Redesigning an antibody Fv against holo-[acyl-carrier-protein] synthase

The target was holo-[acyl-carrier-protein] synthase from a Gammaproteobacteria bacterium.

Target sequence: MIIGTGIDIVEIDRFKKIKDLKGIAKKILHTNELEEFNKKVKDQTIFLAKKFAFKEAFVKALGTGFREPYYLDRIEIIKDKLGKPSIIAHEEAKKEFEDLGITKAHVSLSDTENYVVAFVVLET

Starting Fv, numbered sequentially along each chain: VH: EVQLQQSGAELVRPGASVKLSCTTSGFSVINLIIHWVKQRPEQGLEWIGRLNLRRGRLKYDPKFQGKATITVDTSSNTAYLHLSSLTSEDTAVYYCDGKHVNGSEDYWGPGTSVTVSS VL: DIVMTQSPSSLTVTTGEKVTMTCKSSQSLYKDDPEKQSITWYQQKPGQSPKLLIYWTFLQYSGVPDRFTGSGSGTDFTLSISGVQAEDLAVYYCQNFSKNTATFGAGTKLELK

Co-folded model of the target and the binder:
Amino acid sequence: MIIGTGIDIVEIDRFKKIKDLKGIAKKILHTNELEEFNKKVKDQTIFLAKKFAFKEAFVKALGTGFREPYYLDRIEIIKDKLGKPSIIAHEEAKKEFEDLGITKAHVSLSDTENYVVAFVVLET
Amino acid sequence: EVQLQQSGAELVRPGASVKLSCTTSGFSVINLIIHWVKQRPEQGLEWIGRLNLRRGRLKYDPKFQGKATITVDTSSNTAYLHLSSLTSEDTAVYYCDGKHVNGSEDYWGPGTSVTVSS
Amino acid sequence: DIVMTQSPSSLTVTTGEKVTMTCKSSQSLYKDDPEKQSITWYQQKPGQSPKLLIYWTFLQYSGVPDRFTGSGSGTDFTLSISGVQAEDLAVYYCQNFSKNTATFGAGTKLELK
């Protein structure tokens, strides 16, 4: 049963304008994602925009809004061998998944030069 | 286009109650997390509380426990703020603020003036 | 309880000047990693409703001019306006979303000389 859906579109230029990109990355990225972010020589901006779009879409699917930021850094976006994205919920977010009976989270992303679109579906 | 419309000014006596309304247009109120914010004359903003009807989550600032009650009627697309046992300290403008559950959008109503006069 | 302290309480400036105002939270939700704390900035022009200006400490809301920038780390946050314009005359409020409640600062009033 689908209990929530979320979609987000992110203009990549928003992130190009941020003076302290590392500062916002620390606020929204899981520790593993932050390590990956810090290792990038270039493309930190697009990396962060993609992660933000996924996490924003995920928060929207939960219906909690961005007013509860604890869950963003507790959500890790990973890829399988074929590059298909998926979500791992950690700590407080994992407890929320269990409390809501969430068994599956489906994610998809598409991007252009200027925009990223992320889509999330949550199932019980 | 989404808009929040708020009910008109209220002049009420101490001890009375008042029910303020915030009507959404452009989409269903269930798609908003409704916040209420108080602003006394020449003062700053005070957060009263919020209702996320879709998730069944209701929170109040402790200062407003027992003073304020937030409800939503989806059939009329209207959120309400009920204020009880009014005193002069309740004289203020009351804003509704609708934050989209599925987006980053943030919508503010124009505010409702409540004057408590003995 | 989280207290949001804004300073200064008012600023008087000339158009074209750069202004900076601060917001300090009394504690962080993230004691192990205070850098994860974030705040929101609102602008309230005279006679108007508040409007969202900056969220996640850094991100401009839709339609907000580029001259508005947010920054901060730990419990200390800053809103800067590069090249103040007459339309920027307002009270600016910060807000923290601690523990499912929201707390506004007392505001910083921006005025022209």

All structures and binding effects described here were predicted by computation, and none was measured.

Round 1. The replacement p.Ser104Asp, in CDR-H3 of VH, was predicted to improve binding. The serine had made no lasting contact with the target, whereas the aspartate lay against target Phe66, part of the loop running from Gly63 to Tyr71. Elsewhere, VL Phe58 lost touch with target Asp20. The slightly longer side chain may have helped by giving an idle position something to reach, though a contact with an aromatic ring did not explain why an acid should suit it. This design became the running best.

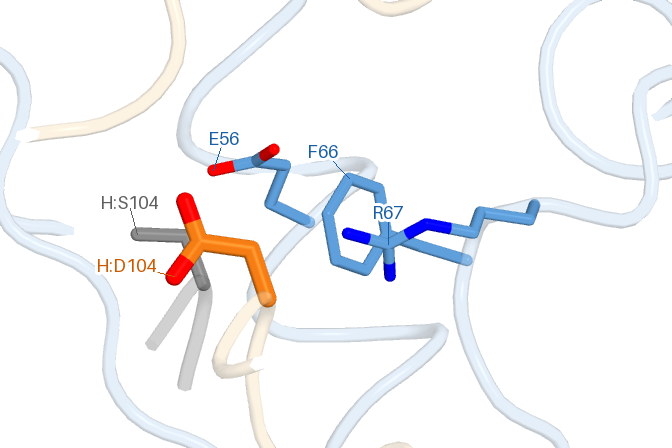
VH p.Ser104Asp with target Glu56, Phe66 and Arg67; in the close-ups the old side chain is gray, the new one orange and the target's residues blue. The close-ups each come from a single predicted structure, whose polar contacts are dashed; the discussion ignores those that don't recur across predictions.

Round 2. With p.Lys99Gln, in CDR-H3 of VH, predicted binding was stronger. The lysine had pressed against target Arg67, putting positive charge beside positive charge. Glutamine, polar but neutral, kept that contact and spread along target Gly65 and Phe66. Arg67 also acquired a hydrogen bond from VH His35 and a salt bridge with VH Asp97, so removing the repulsion probably let it settle among better partners. Farther off, VH Arg55 traded its contact with target Leu100 for a hydrogen bond to the backbone of target Ile3. VL Glu35 let go of target Lys26, and VL Tyr55 lost its hydrogen bond to target Arg14. The glutamine was carried forward.

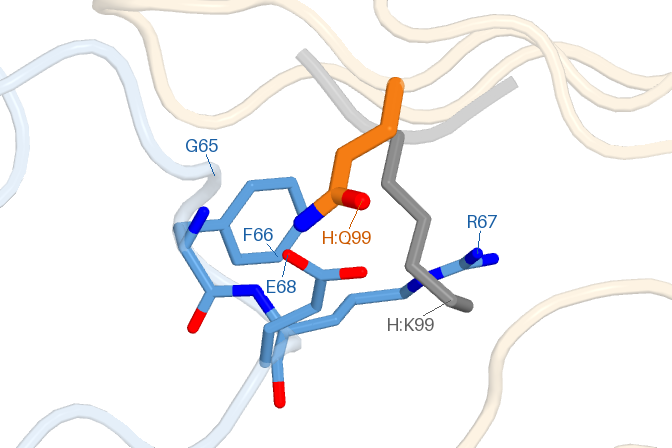
VH p.Lys99Gln with target Gly65, Phe66, Arg67 and Glu68.

Round 3. The replacement p.Glu105Ser, also in CDR-H3 of VH, left predicted binding about the same. Glutamate and serine alike only grazed target Phe66. Since both length and charge were given up without clear effect, this side chain seemed to contribute little. The running best kept its glutamate.

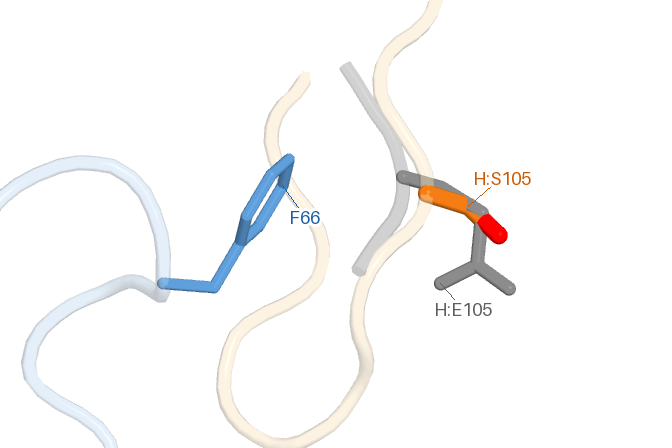
VH p.Glu105Ser with target Phe66.

Round 4. In CDR-L3 of VL, p.Phe97Pro made predicted binding stronger. The phenylalanine had rested on target Arg67 and Glu68, and the proline sat a step along, on Glu68 and Pro69. The backbones of the neighboring VL Ser98 and Lys99 now formed hydrogen bonds with target Tyr70, and VH Gln99 formed one with target Glu68. Salt bridges were lost between VH Arg50 and target Glu68 and between VL Lys36 and target Asp73. Proline is compact and restricts the backbone, so it may have held CDR-L3 in a shape that fitted the target loop more closely. It joined the running best.

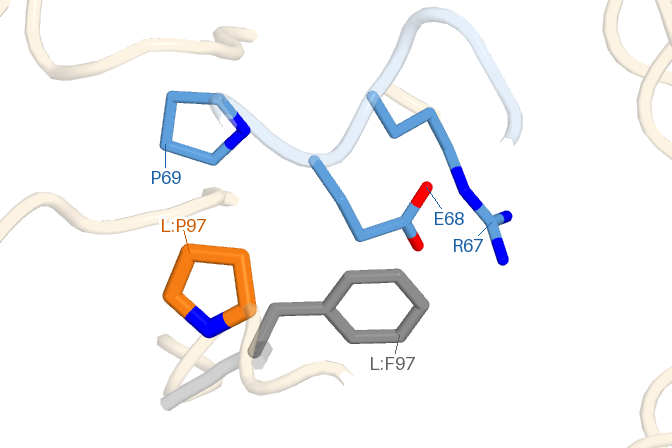
VL p.Phe97Pro with target Arg67, Glu68 and Pro69.

Round 5. Shortening a side chain in CDR-L2 of VL, with p.Leu59Val, was predicted to improve binding. Leucine and valine both touched Phe52, on a target helix, so the differences lay around them. VL Tyr55 gained contact with target Glu56, VL Ser38 with target Pro69 and VH Arg55 with target Gly63, while VH Asn102 parted from target Lys60. One reading was that the smaller hydrophobic group preserved the greasy contact while letting nearby residues sit closer. The valine was retained in the new running best.

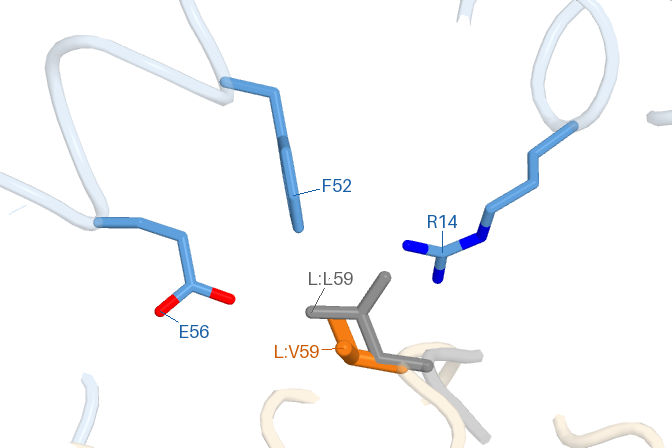
VL p.Leu59Val with target Arg14, Phe52 and Glu56.

Round 6. Predicted binding was weaker with p.Asn52Thr, in CDR-H2 of VH. The asparagine had hydrogen-bonded to the backbone of target Gly63, which the threonine merely brushed. Contacts also disappeared between VH His35 and target Arg67, VH Arg55 and target Gly63, and VH Gln99 and target Phe66. A glycine offers only backbone to bond with, and the shorter, branched threonine apparently could not put its hydroxyl where the amide had been. The asparagine stayed.

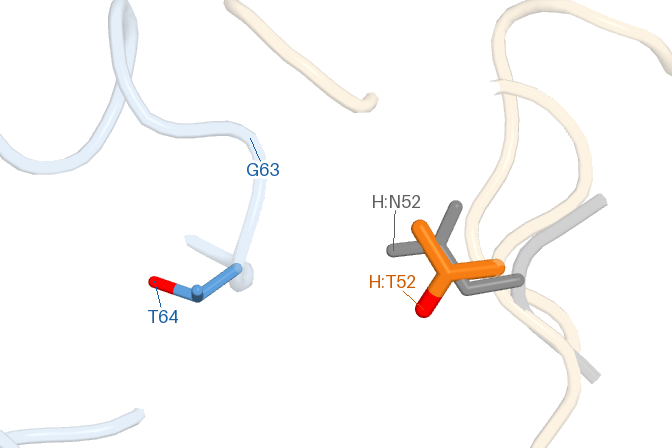
VH p.Asn52Thr with target Gly63 and Thr64.

Round 7. The replacement p.Thr40Tyr, in CDR-L1 of VL, was predicted to impair binding greatly. The threonine had scarcely reached target Arg67. The tyrosine hydrogen-bonded to the backbone of target Phe66, Arg67 and Glu68 and leaned on Arg67 and Pro69. Around it, VH Arg50 regained its salt bridge with target Glu68, VH Gln99 touched target Gly65 and VH Asn102 touched target Lys60. However, VH Gln99 lost its hydrogen bond to target Glu68, VH Asp104 lost a contact it had by then made with target Lys60, and VH Arg55 left target Gly63. These exchanges did not readily explain so large a penalty. Possibly the bulky ring crowded a loop that was already well seated. The running best was unchanged.

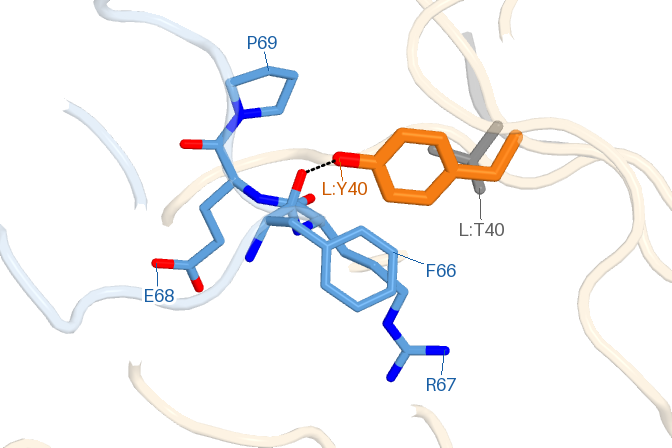
VL p.Thr40Tyr with target Phe66, Arg67, Glu68 and Pro69.

Round 8. Back in CDR-L2 of VL, p.Phe58Leu gave weaker predicted binding. The phenyl ring had spanned a hydrophobic patch formed by the helical target residues Ile24, Ile28 and Phe52. Leucine reached only Ile24, and VH His35 also lost packing against target Arg67. The smaller side chain probably covered too little of the patch, and it was not kept.

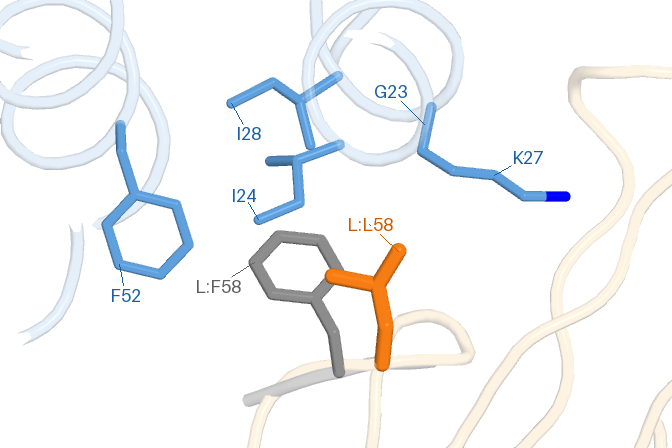
VL p.Phe58Leu with target Gly23, Ile24, Lys27, Ile28 and Phe52.

Round 9. At the same VL position, p.Phe58Met was predicted to impair binding. Methionine is longer and more flexible than leucine, yet it too held only target Ile24 and gave up Ile28 and Phe52, this time with no changes elsewhere. Together, the two replacements suggested that hydrophobicity alone was insufficient and that the patch suited a broad, flat ring. Phenylalanine remained in the running best.

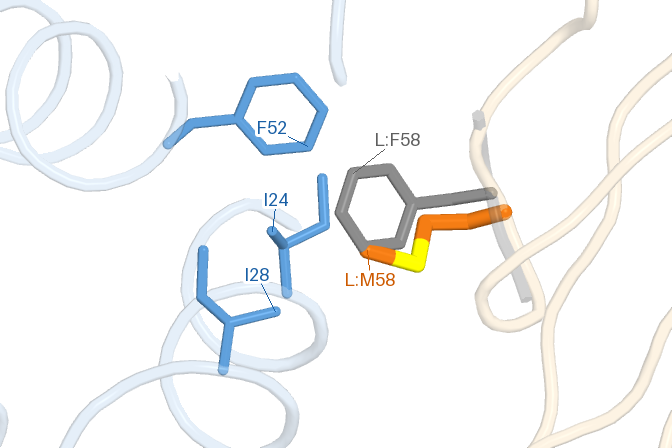
VL p.Phe58Met with target Ile24, Ile28 and Phe52.

Round 10. With p.Gly103Gln, in CDR-H3 of VH, predicted binding was essentially unchanged. Like the glycine, the glutamine only skimmed target Lys60 and Phe66. VH Gln99 picked up target Gly65 but lost a hydrogen bond to target Arg67, VH Asn102 met target Lys60, and VH Arg55 left target Gly63. VH Asp104 also came near the like charge of target Glu56. The added side chain found no real partner, and the surrounding shifts seemed to cancel. It was not adopted.

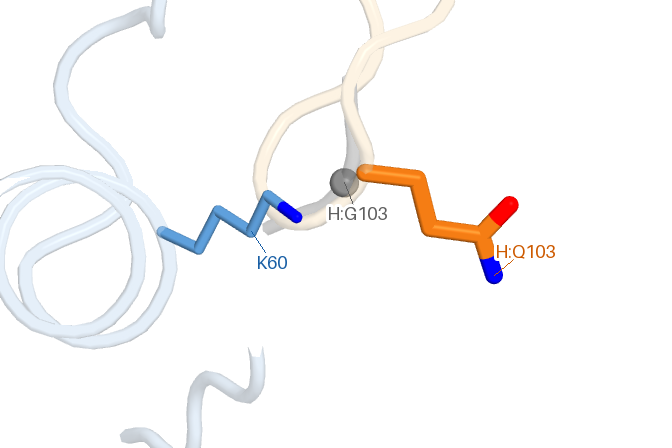
VH p.Gly103Gln with target Lys60.

Round 11. Placing a positive charge there, with VH p.Gly103Arg, made no clear difference to predicted binding. The arginine stayed at the fringe of target Lys60 and Phe66, and the same shifts recurred at VH Arg55, Gln99 and Asp104. A close approach to Lys60 should have been repulsive, so the side chain probably lay mostly outside the interface. The running best kept glycine.

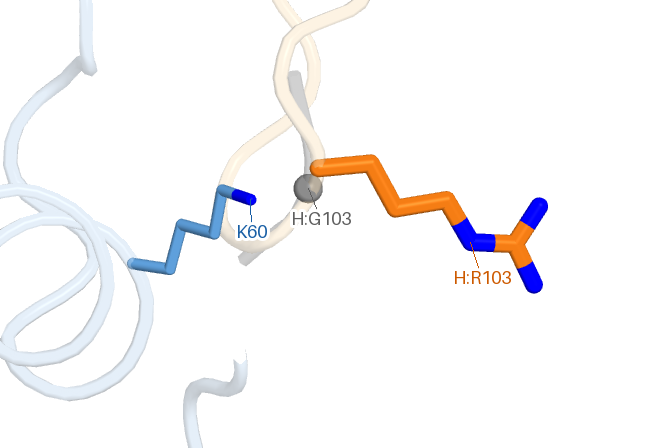
VH p.Gly103Arg with target Lys60.

Round 12. The replacement p.Ser98Gly, in CDR-L3 of VL, was predicted to be roughly neutral for binding. The serine's backbone had hydrogen-bonded to target Tyr70. The glycine made no persistent contact, and the backbone bond from VL Lys99 to that tyrosine vanished too, perhaps because the loop became more flexible. That these bonds could go at no evident cost suggested they were not the main source of the gain in round 4. The serine was left in place.

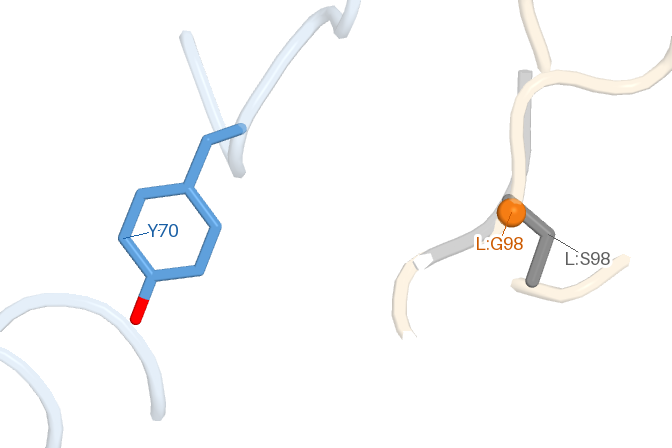
VL p.Ser98Gly with target Tyr70.

Round 13. Predicted binding held about level with p.Gly103Ser, in CDR-H3 of VH. Serine, like glycine, made only glancing contact with target Lys60 and Phe66. Its neighbor VH Asn102 gained hydrogen bonds to the backbone of target Thr5 and Lys60, while VH Arg55 again left target Gly63. Small, long and charged side chains had thus all been tolerated here without benefit, as expected of a peripheral position. The running best stood.

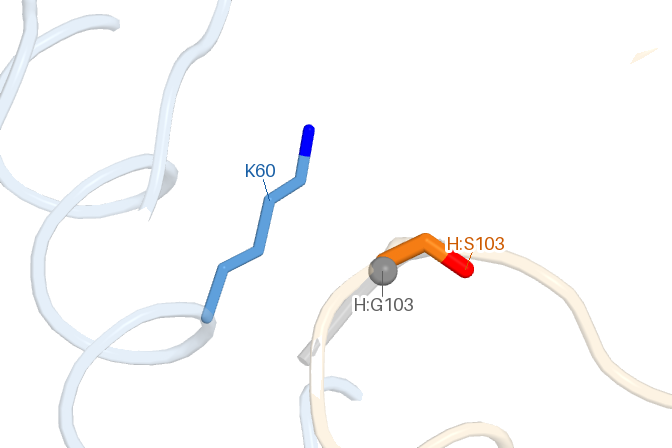
VH p.Gly103Ser with target Lys60.

Round 14. Nearby in CDR-H3 of VH, p.Val101Ile neither clearly strengthened nor weakened predicted binding. Both branched hydrophobic side chains lay against target Gly63, and the extra carbon reached nothing new. Valine apparently covered what this spot had to offer, and it stayed.

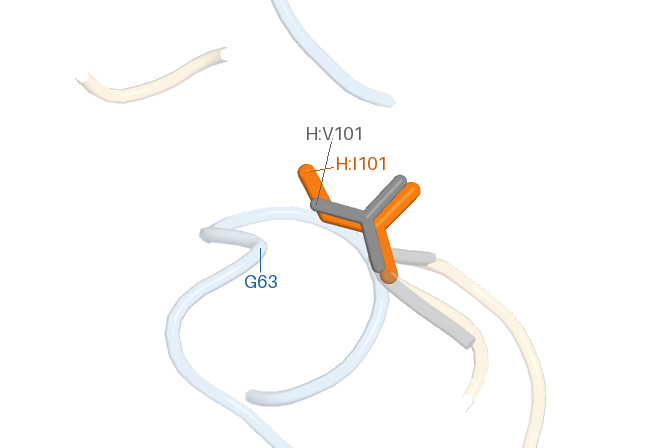
VH p.Val101Ile with target Gly63.

Round 15. In the VL framework just before CDR-L2, p.Tyr55Asp made predicted binding far weaker. The tyrosine had hydrogen-bonded to target Glu56 and nestled against Glu56, Phe66 and Arg67. The aspartate kept just a faint contact with Phe66. Losses spread to VH, where the hydrogen bonds from His35 to target Arg67 and from Gln99 to target Glu68 broke, and Asp104 came away from target Lys60. Salt bridges returned between VH Arg50 and target Glu68 and between VL Lys36 and target Asp73, but did not compensate. Removing the ring probably left a gap, and an acid was a poor substitute for a hydrogen-bond donor facing a glutamate. The replacement was discarded.

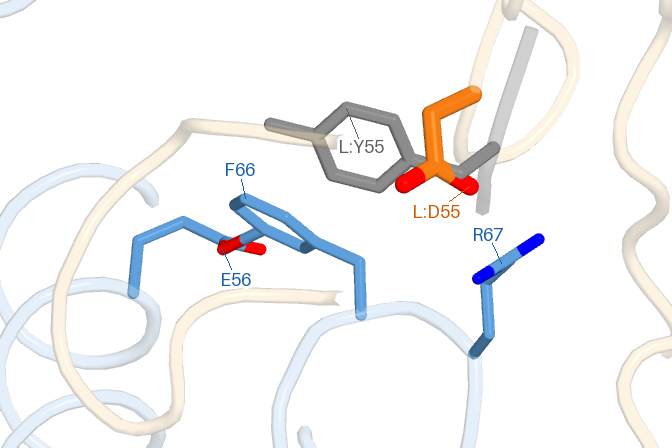
VL p.Tyr55Asp with target Glu56, Phe66 and Arg67.

The best design overall was the one reached in round 5, combining VH p.Lys99Gln/p.Ser104Asp with VL p.Leu59Val/p.Phe97Pro. Its predicted binding was far stronger than that of the starting Fv, and its interface was modelled with confidence.

Final sequence: VH: EVQLQQSGAELVRPGASVKLSCTTSGFSVINLIIHWVKQRPEQGLEWIGRLNLRRGRLKYDPKFQGKATITVDTSSNTAYLHLSSLTSEDTAVYYCDGQHVNGDEDYWGPGTSVTVSS VL: DIVMTQSPSSLTVTTGEKVTMTCKSSQSLYKDDPEKQSITWYQQKPGQSPKLLIYWTFVQYSGVPDRFTGSGSGTDFTLSISGVQAEDLAVYYCQNPSKNTATFGAGTKLELK

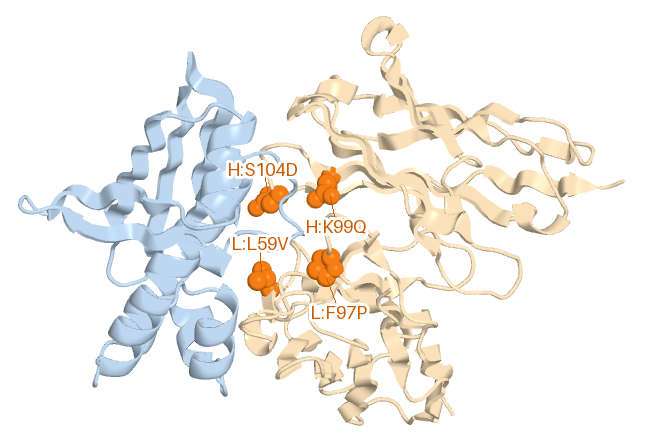
The whole final complex, with the target pale blue, the binder pale orange and the side chains that differ from the start shown as orange spheres.

What the predictions favored, above all, was a close fit around the target loop from Gly63 to Tyr71. Target Arg67 was best met by neutral polar and acidic partners: VH Gln99, His35, Asp97 and Asp106, along with VL Tyr42. The backbone of target Gly63 suited the amide of VH Asn52, and target Glu68 and Pro69 suited a compact proline at VL 97. Aspartate was preferred to serine at VH 104, where in the final model it touched target Phe66 and formed a salt bridge with target Lys60, despite lying near target Asp8.

On the neighboring helices, the predictions favored aromatic residues from VL: Tyr55 bonding to target Glu56 and covering Phe66 and Arg67, and Phe58 spanning target Ile24, Ile28 and Phe52, with a small hydrophobic Val59 beside it. VL Trp56 also bridged the helices and the loop, although it was never varied. The replacements tried at VH 101, 103 and 105 and at VL 98 made little difference. The things to avoid, according to the models, were a positive charge beside target Arg67, a bulky ring at VL 40, a shortened side chain at VH 52 and the loss of the ring at VL 55 or 58, even when additional hydrogen bonds or salt bridges appeared in exchange.